Shaping a minibinder against a bacterial plasmid stabilization protein

The target was a bacterial plasmid stabilization protein, or possibly one domain of it. The site lay mostly on helices, where hydrophobic side chains were bordered by acidic ones.

Target sequence: MRRRIVFSPEAQADLLSLYDYIADQSGEARAIAYVEQIEAYCRGFVTFPKRGTRRDDIRDGLRTVGFKRRLTIAFHVEPDRVVFDRILYGGRDVERAFH

The starting design was a helical minibinder of 90 residues: MKKKYQSIAARILLLALRRRLKKSGAGSAETEAILAFAEYIIETGADESSIEDILKAQKKLVKSGNFSPASQKILKDFLDIYFKNFPKNE

The predicted pose of the binder on its target:
């Protein structure tokens, strides 16, 4: 069984904000390379999706995982896809992102 | 005929293009025309071998519309970043 990955509209907005921040600090080439690194990491979820920390206390089925100590990736697993719900910089405010 | 699925990174570049056009004051018709062109390039998987045809089409697009110099530069910058990073063929 192979799942596909999906980025929610909110996760795409998160990625765009991160792109803009890095582009302003270090240039667009570095910004897009970092987004590509995040995408590559997320694509690995098709084989091992049930990772990270369960956060059913925030939303039923929610999981979080850290990426490079700077990002918290919030996601949930459906039968045919992994949905990335948020890409949060700084590794905080997961609860606020879902309230 | 067959489309390649665009990466999220390429999608983010397209979203950034829309935001820059809006920030520059581009009108809706101008913005949508530029975005349709950019989306076509991404969806077809255009590469370096087709760059001259793409630049010619860009020139036609700019000439046929009421595009500001700012919008022209924003589109040019998008194409430069896109072709430097996408598509990758071996």
């Amino acid at each position: 069984m192979r799942r596909r990955i999906v980025f929610s509209p909110e996760a795409q907005a998160d990625l765009l904000s991160l792109y803009d921040y890095i582009a302003d600090q270090s240039g667009e080439a570095r910004a897009i390379a970092y987004v590509e690194q995040i995408e590559a990491y997320c694509r690995g979820f098709v084989t091992f999706p049930k990772r990270g920390t369960r956060r059913d206390d925030i939303r039923d089925g929610l999981r979080t995982v850290g990426f490079k100590r700077r990002l918290t990736i919030a996601f949930h697993v459906e039968p045919d896809r992994v949905v990335f719900d948020r890409i949060l910089y700084g590794g905080r405010d997961v609860e606020r992102a879902f309230h | 005929m067959k489309k390649k699925y665009q990466s999220i990174a390429a999608r983010i570049l397209l979203l950034a293009l829309r935001r820059r056009l809006k920030k520059s004051g581009a009108g809706s018709a101008e913005t949508e025309a530029i975005l349709a062109f950019a989306e076509y390039i991404i969806e077809t998987g255009a590469d370096e071998s087709s760059i001259e045809d793409i630049l010619k089409a860009q020139k036609k697009l700019v000439k046929s519309g009421n595009f500001s110099p700012a919008s022209q530069k924003i589109l040019k910058d998008f194409l430069d970043i896109y072709f430097k990073n996408f598509p990758k063929n071996e």

All structures and binding effects described here were computed, and none was measured.

The binder's second helix supplied most of the starting interface. Its Ile8, Ile12, Leu13, Leu15 and Ala16 covered a patch formed by target Phe7, Leu15, Leu16, Tyr19 and Ile32, while its Arg19 and Arg20 paired with target Asp20 and Glu28. Binder Ile81, in the fifth helix, and Phe86, in the loop beyond, extended the contact. Each step applied mutations to the parent sequence, meaning the best design so far, and only an improvement was carried forward.

The first step changed binder Ala9 to Arg and Leu13 to Ile, and the design ranked worse. Arg9 formed a salt bridge with target Glu36 but lost the backbone hydrogen bond that Ala9 had made to target Glu39. Ile13 kept target Ile32 and let go of Tyr19. The new charge pair apparently did not repay these losses along the second helix.

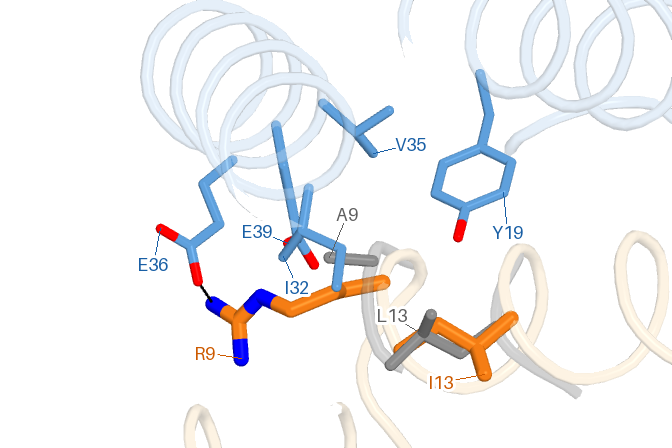
Binder Ala9 to Arg and Leu13 to Ile, with old side chains in gray, new ones in orange, and target Tyr19, Ile32, Glu36 and Glu39 in blue. Throughout, dashed lines are the polar contacts of just the one model drawn; the text goes by what most predictions agree on, which may be fewer bonds.

Step two changed binder Arg19 to Leu and Asp77 to Gly, and computed binding went up. Arg19 had rested on target Leu16 and paired with Asp20, whereas Leu19 only grazed them, and binder Arg20 took over the bridge to Asp20. Position 77, in the fifth helix, had no lasting contact in either form, though removing an acid may have suited this acidic site. Both mutations entered the parent sequence.

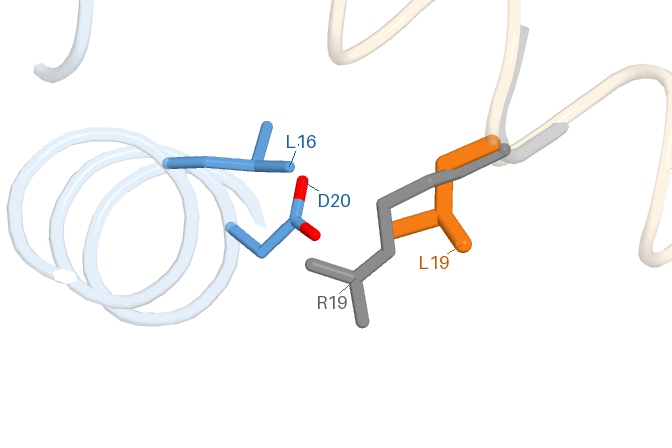
Binder Arg19 to Leu, beside target Leu16 and Asp20.

With binder Ser7 to Lys and Ile12 to Tyr, step three ranked far worse. Ser7, in the loop before the second helix, had hydrogen bonded to target Glu39, and Ile12 had nestled among target Gln12, Leu15, Leu16 and Tyr19. The variant could not be placed reliably on the target. Tyrosine may have been too bulky for that space, but the loss of serine could also have mattered.

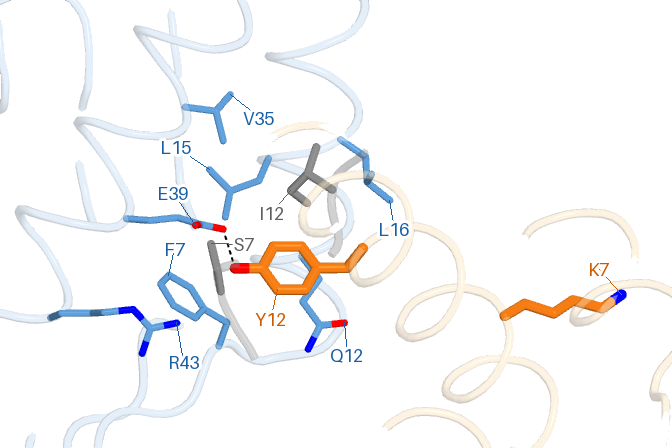
Binder Ile12 to Tyr and Ser7 to Lys, with target Gln12, Leu15, Leu16 and Glu39.

Step four, binder Ala9 to Met and Leu15 to Ser, was predicted to bind far worse. The backbone of Ala9 had bonded to target Glu39, and binder Leu15 had covered target Leu16. No dependable complex emerged. Plausibly methionine crowded a close approach, or the small, polar serine left a hydrophobic surface bare.

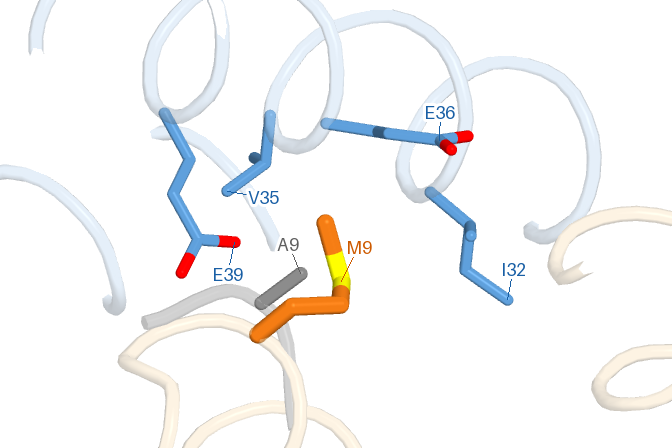
Binder Ala9 to Met, with target Ile32, Val35, Glu36 and Glu39.

Step five changed binder Lys23 to Arg and Ile81 to Ala, and it ranked higher. Lys23 had made no lasting contact, but Arg23 reached from the second helix to form a salt bridge with target Asp20. Ala81 kept target Glu28 and gave up Ile32. Elsewhere, binder Asn85 gained target Ala29 and Ala33, binder Ile12 gained Val35, and binder Arg20 lost its bridge to Glu28. The smaller residue may have let the fifth helix settle more favorably, though the two effects could not be separated. Both mutations were kept.

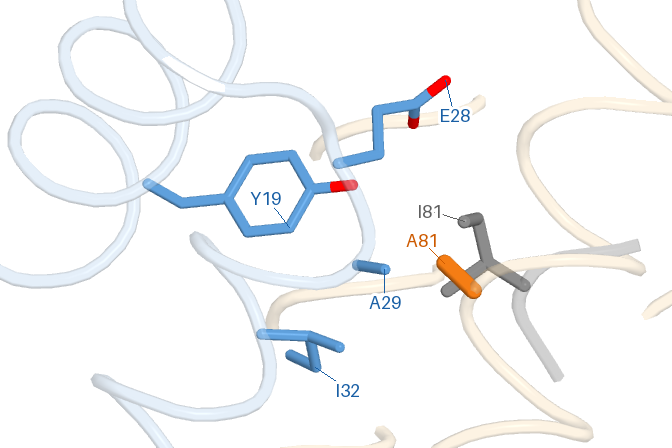
Binder Ile81 to Ala, near target Tyr19, Glu28, Ala29 and Ile32.

In step six, binder Arg11 to Lys and Asn85 to His left computed binding about the same. Lys11 preserved the hydrogen bond to target Gln12, and His85 retained the asparagine's contacts while adding a hydrogen bond to target Glu36. However, binder Ala9, Ile12 and Phe86 each lost some packing, perhaps cancelling the gain. The parent sequence stayed as it was.

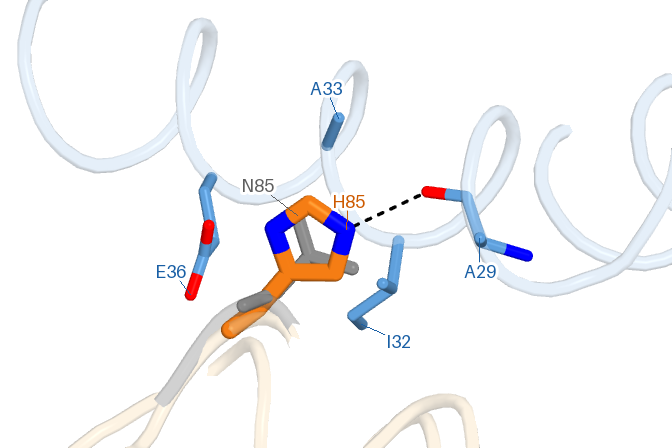
Binder Asn85 to His, with target Ala29, Ile32, Ala33 and Glu36.

Step seven changed binder Ala29 to Ser and Asn85 to Val, and the design was predicted to bind better. Binder position 29, in the third helix, had no regular target contact before or after. Val85 traded a hydrogen bond to the backbone of target Ala29 for packing against that residue, and still touched Ile32 and Ala33. A compact hydrophobic side chain probably suited this nonpolar patch. Both mutations were carried forward.

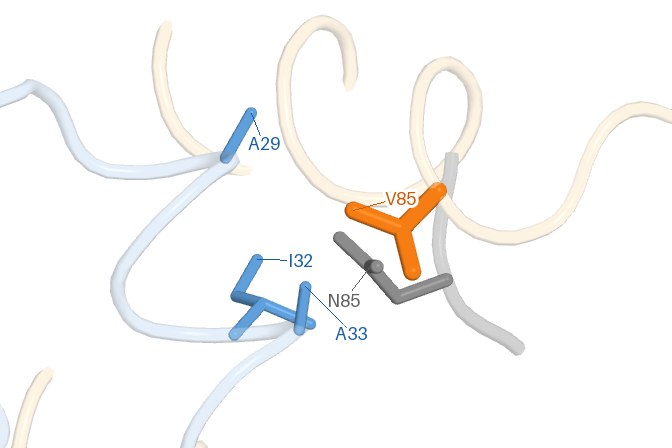
Binder Asn85 to Val, with target Ala29, Ile32 and Ala33.

Binder Phe78 to Leu and Ala81 to Ile, in step eight, sent computed binding sharply down. Phe78 had brushed target Glu28, and Leu78 lost even that. Ile81 added target Ile32 to the alanine's contacts with Glu28 and Ala29, and the bridge from binder Arg20 to Glu28 returned. Extra contact was thus no guarantee of improvement. Isoleucine may have propped the fifth helix away, or the phenylalanine may have supported the binder's fold.

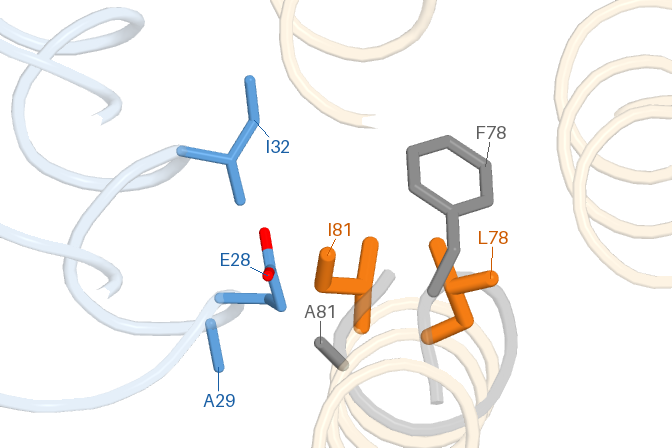
Binder Ala81 to Ile and Phe78 to Leu, with target Glu28, Ala29 and Ile32.

Step nine changed binder Tyr5 to Glu and Ala16 to Ile, and it ranked far lower. Tyr5, in the first helix, had not engaged the target, while Ala16 had sat against target Tyr19. The variant's placement was uncertain, but a branched side chain could well have collided with that ring where a methyl group had fitted.

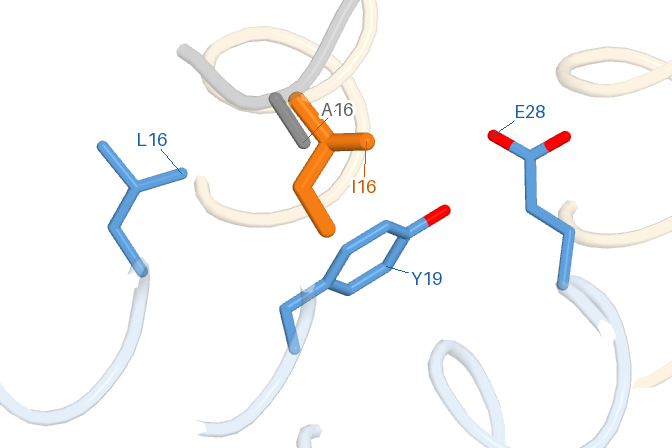
Binder Ala16 to Ile, with the variant laid onto the earlier design's pose, near target Leu16, Tyr19 and Glu28.

Step ten combined binder Leu13 to Tyr with Ala16 to Lys and was predicted to bind much worse. Both original residues had touched target Tyr19, and Leu13 had also met Ile32. No trustworthy arrangement was found for the variant. Larger, more polar side chains were presumably hard to bury there.

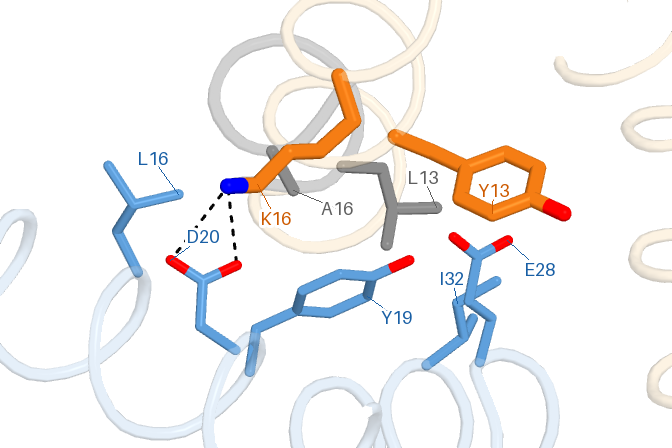
Binder Leu13 to Tyr and Ala16 to Lys, with target Leu16, Tyr19, Asp20, Glu28 and Ile32.

In step eleven, binder Leu15 to Phe and Phe86 to Tyr ranked far worse. Position 15 still lay against target Leu16 and position 86 against target Glu36, while binder Arg20 regained its bridge to Glu28. These contacts did not explain so large a drop.

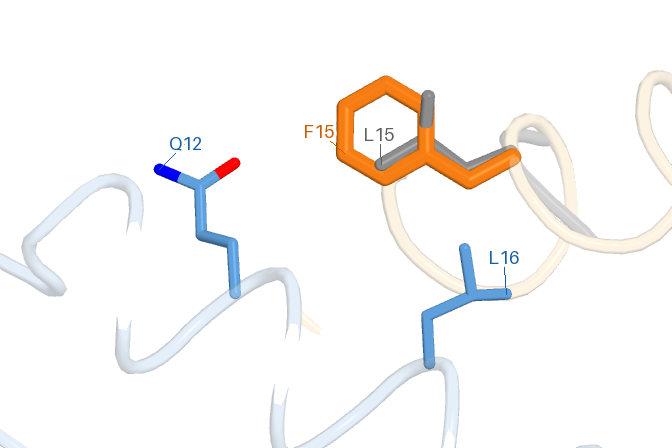
Binder Leu15 to Phe, beside target Gln12 and Leu16.

Step twelve paired binder Tyr5 to Glu with Ala16 to Thr, and computed binding fell steeply. The parent sequence had held Ala16 against target Tyr19, but the variant had no reliable placement. Even threonine may have been too large. Because step nine also carried Glu5, however, an indirect effect from that position could account for both results.

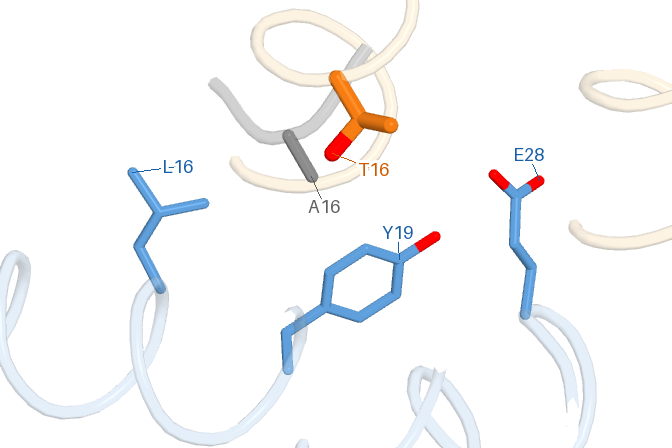
Binder Ala16 to Thr, with target Leu16, Tyr19 and Glu28.

Step thirteen changed binder Leu13 to Phe and Tyr82 to Ile, and the design ranked lower. Phe13 kept target Tyr19 and Ile32 and added Val35, while Ile82 pressed against target Ile32, which Tyr82 had only skimmed. The contacts offered no clear reason for the decline. One possibility was that removing the tyrosine ring disturbed packing around the fifth helix.

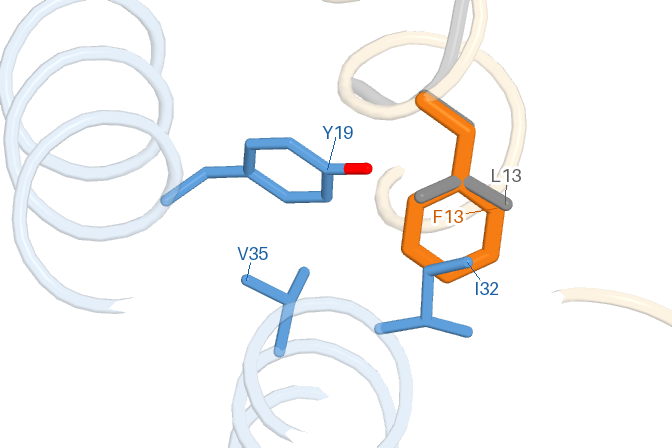
Binder Leu13 to Phe, with target Tyr19, Ile32 and Val35.

Step fourteen brought binder Ile12 to Thr, Leu15 to Phe and Ala16 to Val, and it was predicted to bind far worse. Thr12 retained target Val35 but lost Gln12, Leu15 and Tyr19. Phe15 met target Leu15 instead of Leu16, and Val16 stayed on Tyr19. The binder shifted, and its Ile8 lost target Phe7, Gln12 and the backbone bond to Glu39. Shrinking a central hydrophobic residue while enlarging its neighbors probably unseated the helix.

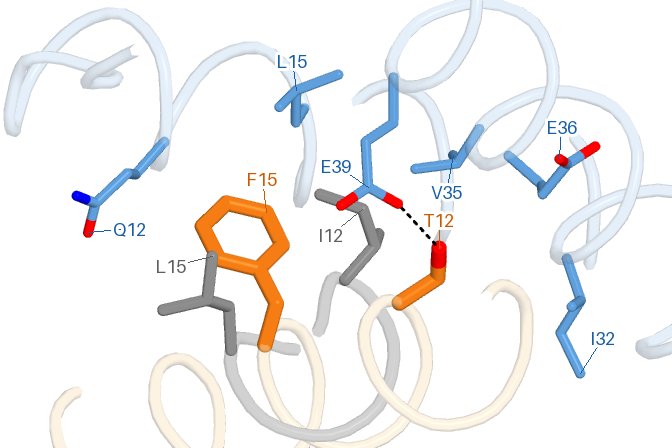
Binder Ile12 to Thr and Leu15 to Phe, with the old binder laid onto the new pose, near target Gln12, Leu15, Val35 and Glu39.

With binder Gly77 to Tyr and Ala81 to His, step fifteen ranked much lower. Tyr77 lay against target Glu28 and hydrogen bonded to it, where glycine had hardly reached. His81 kept Glu28 but lost target Ala29, and binder Arg20 again bridged to Glu28. As in step eight, the result was consistent with limited room at position 81.

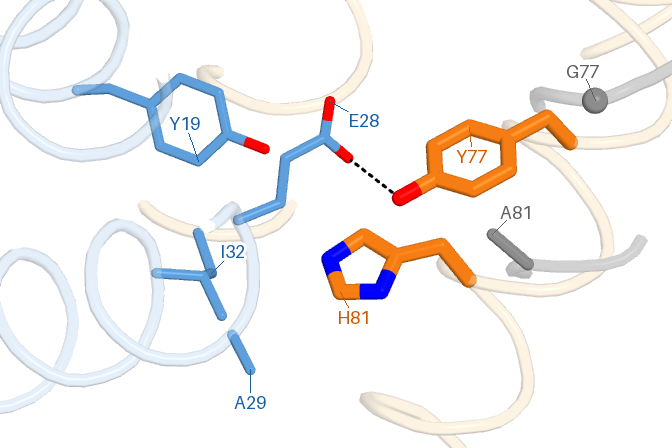
Binder Ala81 to His and Gly77 to Tyr, with the old binder laid onto the new pose, near target Glu28, Ala29 and Ile32.

Step sixteen changed binder Leu13 to Phe, Ala46 to Pro and Leu79 to Val, and computed binding rose. Phe13 again added target Val35 to Tyr19 and Ile32. Neither loop position 46 nor fifth-helix position 79 engaged the target before or after, yet binder Phe78 and Tyr82 now settled onto target Ile32. Since Phe13 had also appeared in step thirteen, the accompanying mutations evidently made the difference between the two outcomes. All three mutations joined the parent sequence.

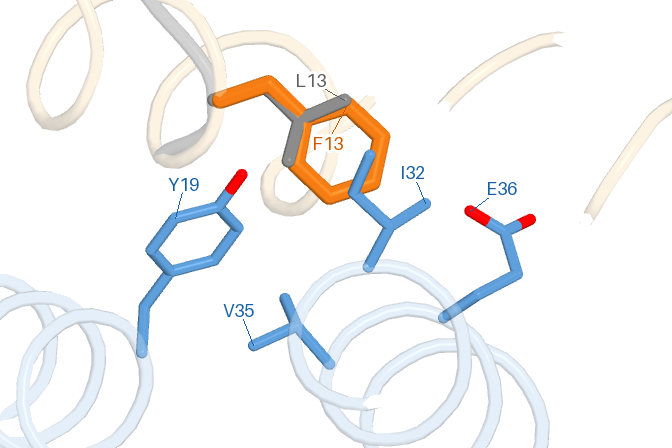
Binder Leu13 to Phe, with target Tyr19, Ile32, Val35 and Glu36.

Step seventeen, binder Ser7 to Thr and Tyr40 to Ser, ranked far worse. Thr7 lost the serine's hydrogen bond to target Glu39 and only grazed Glu39 and Arg43. Position 40, in the third helix, had no stable target contact in either form, but binder Phe78 and Tyr82 came off target Ile32. The missing hydrogen bond, a loosened binder core, or both may have been responsible.

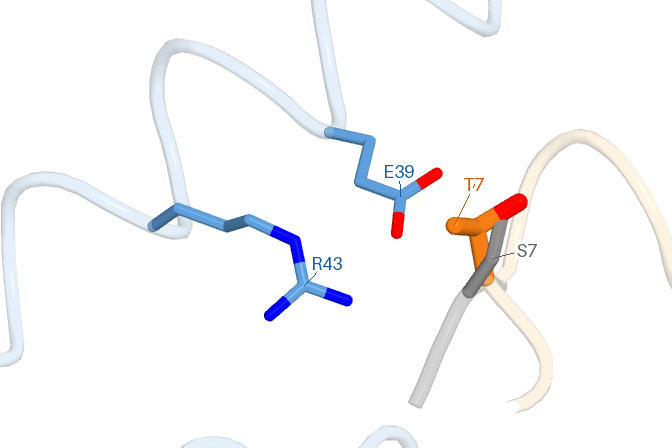
Binder Ser7 to Thr, beside target Glu39 and Arg43.

The best design came from step sixteen. It ranked far better than the start, and its interface was predicted with confidence. It carried Leu13 to Phe, Arg19 to Leu, Lys23 to Arg, Ala29 to Ser, Ala46 to Pro, Asp77 to Gly, Leu79 to Val, Ile81 to Ala and Asn85 to Val.

Final sequence: MKKKYQSIAARIFLLALRLRLKRSGAGSSETEAILAFAEYIIETGPDESSIEDILKAQKKLVKSGNFSPASQKILKGFVDAYFKVFPKNE

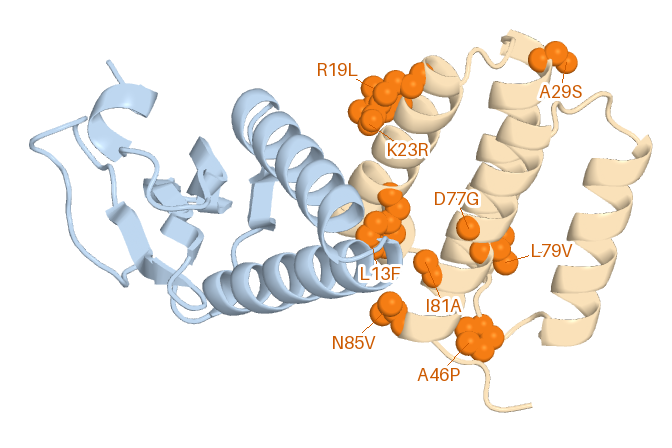
The whole final complex, with the target in pale blue, the binder in pale orange, and side chains that differ from the start as orange spheres.

Because mutations always came in groups, the preferences of single positions remained inferences. The predictions favored a closely fitted hydrophobic face on the binder's second helix: Ile8 against target Phe7, Ile12 and Phe13 around target Tyr19 and Val35, Leu15 on target Leu16, and small alanines at 9 and 16. At the edges, they favored binder Ser7 and the backbone at 8 and 9 bonding to target Glu39, a hydrogen bond donor such as Arg or Lys at 11 for target Gln12, and arginines at 20 and 23 for target Asp24 and Asp20. On the fifth helix, they favored aromatic residues at 78 and 82, alanine at 81 and valine at 85, together covering target Glu28, Ala29, Ile32 and Ala33.

The predictions disfavored designs with larger side chains at binder positions 9, 16 or 81, or with replacements for Ser7, Ile12 or Leu15. An added salt bridge or hydrogen bond to target Glu28 or Glu36 never accompanied an improvement, so close fit over the hydrophobic patch appeared to matter more.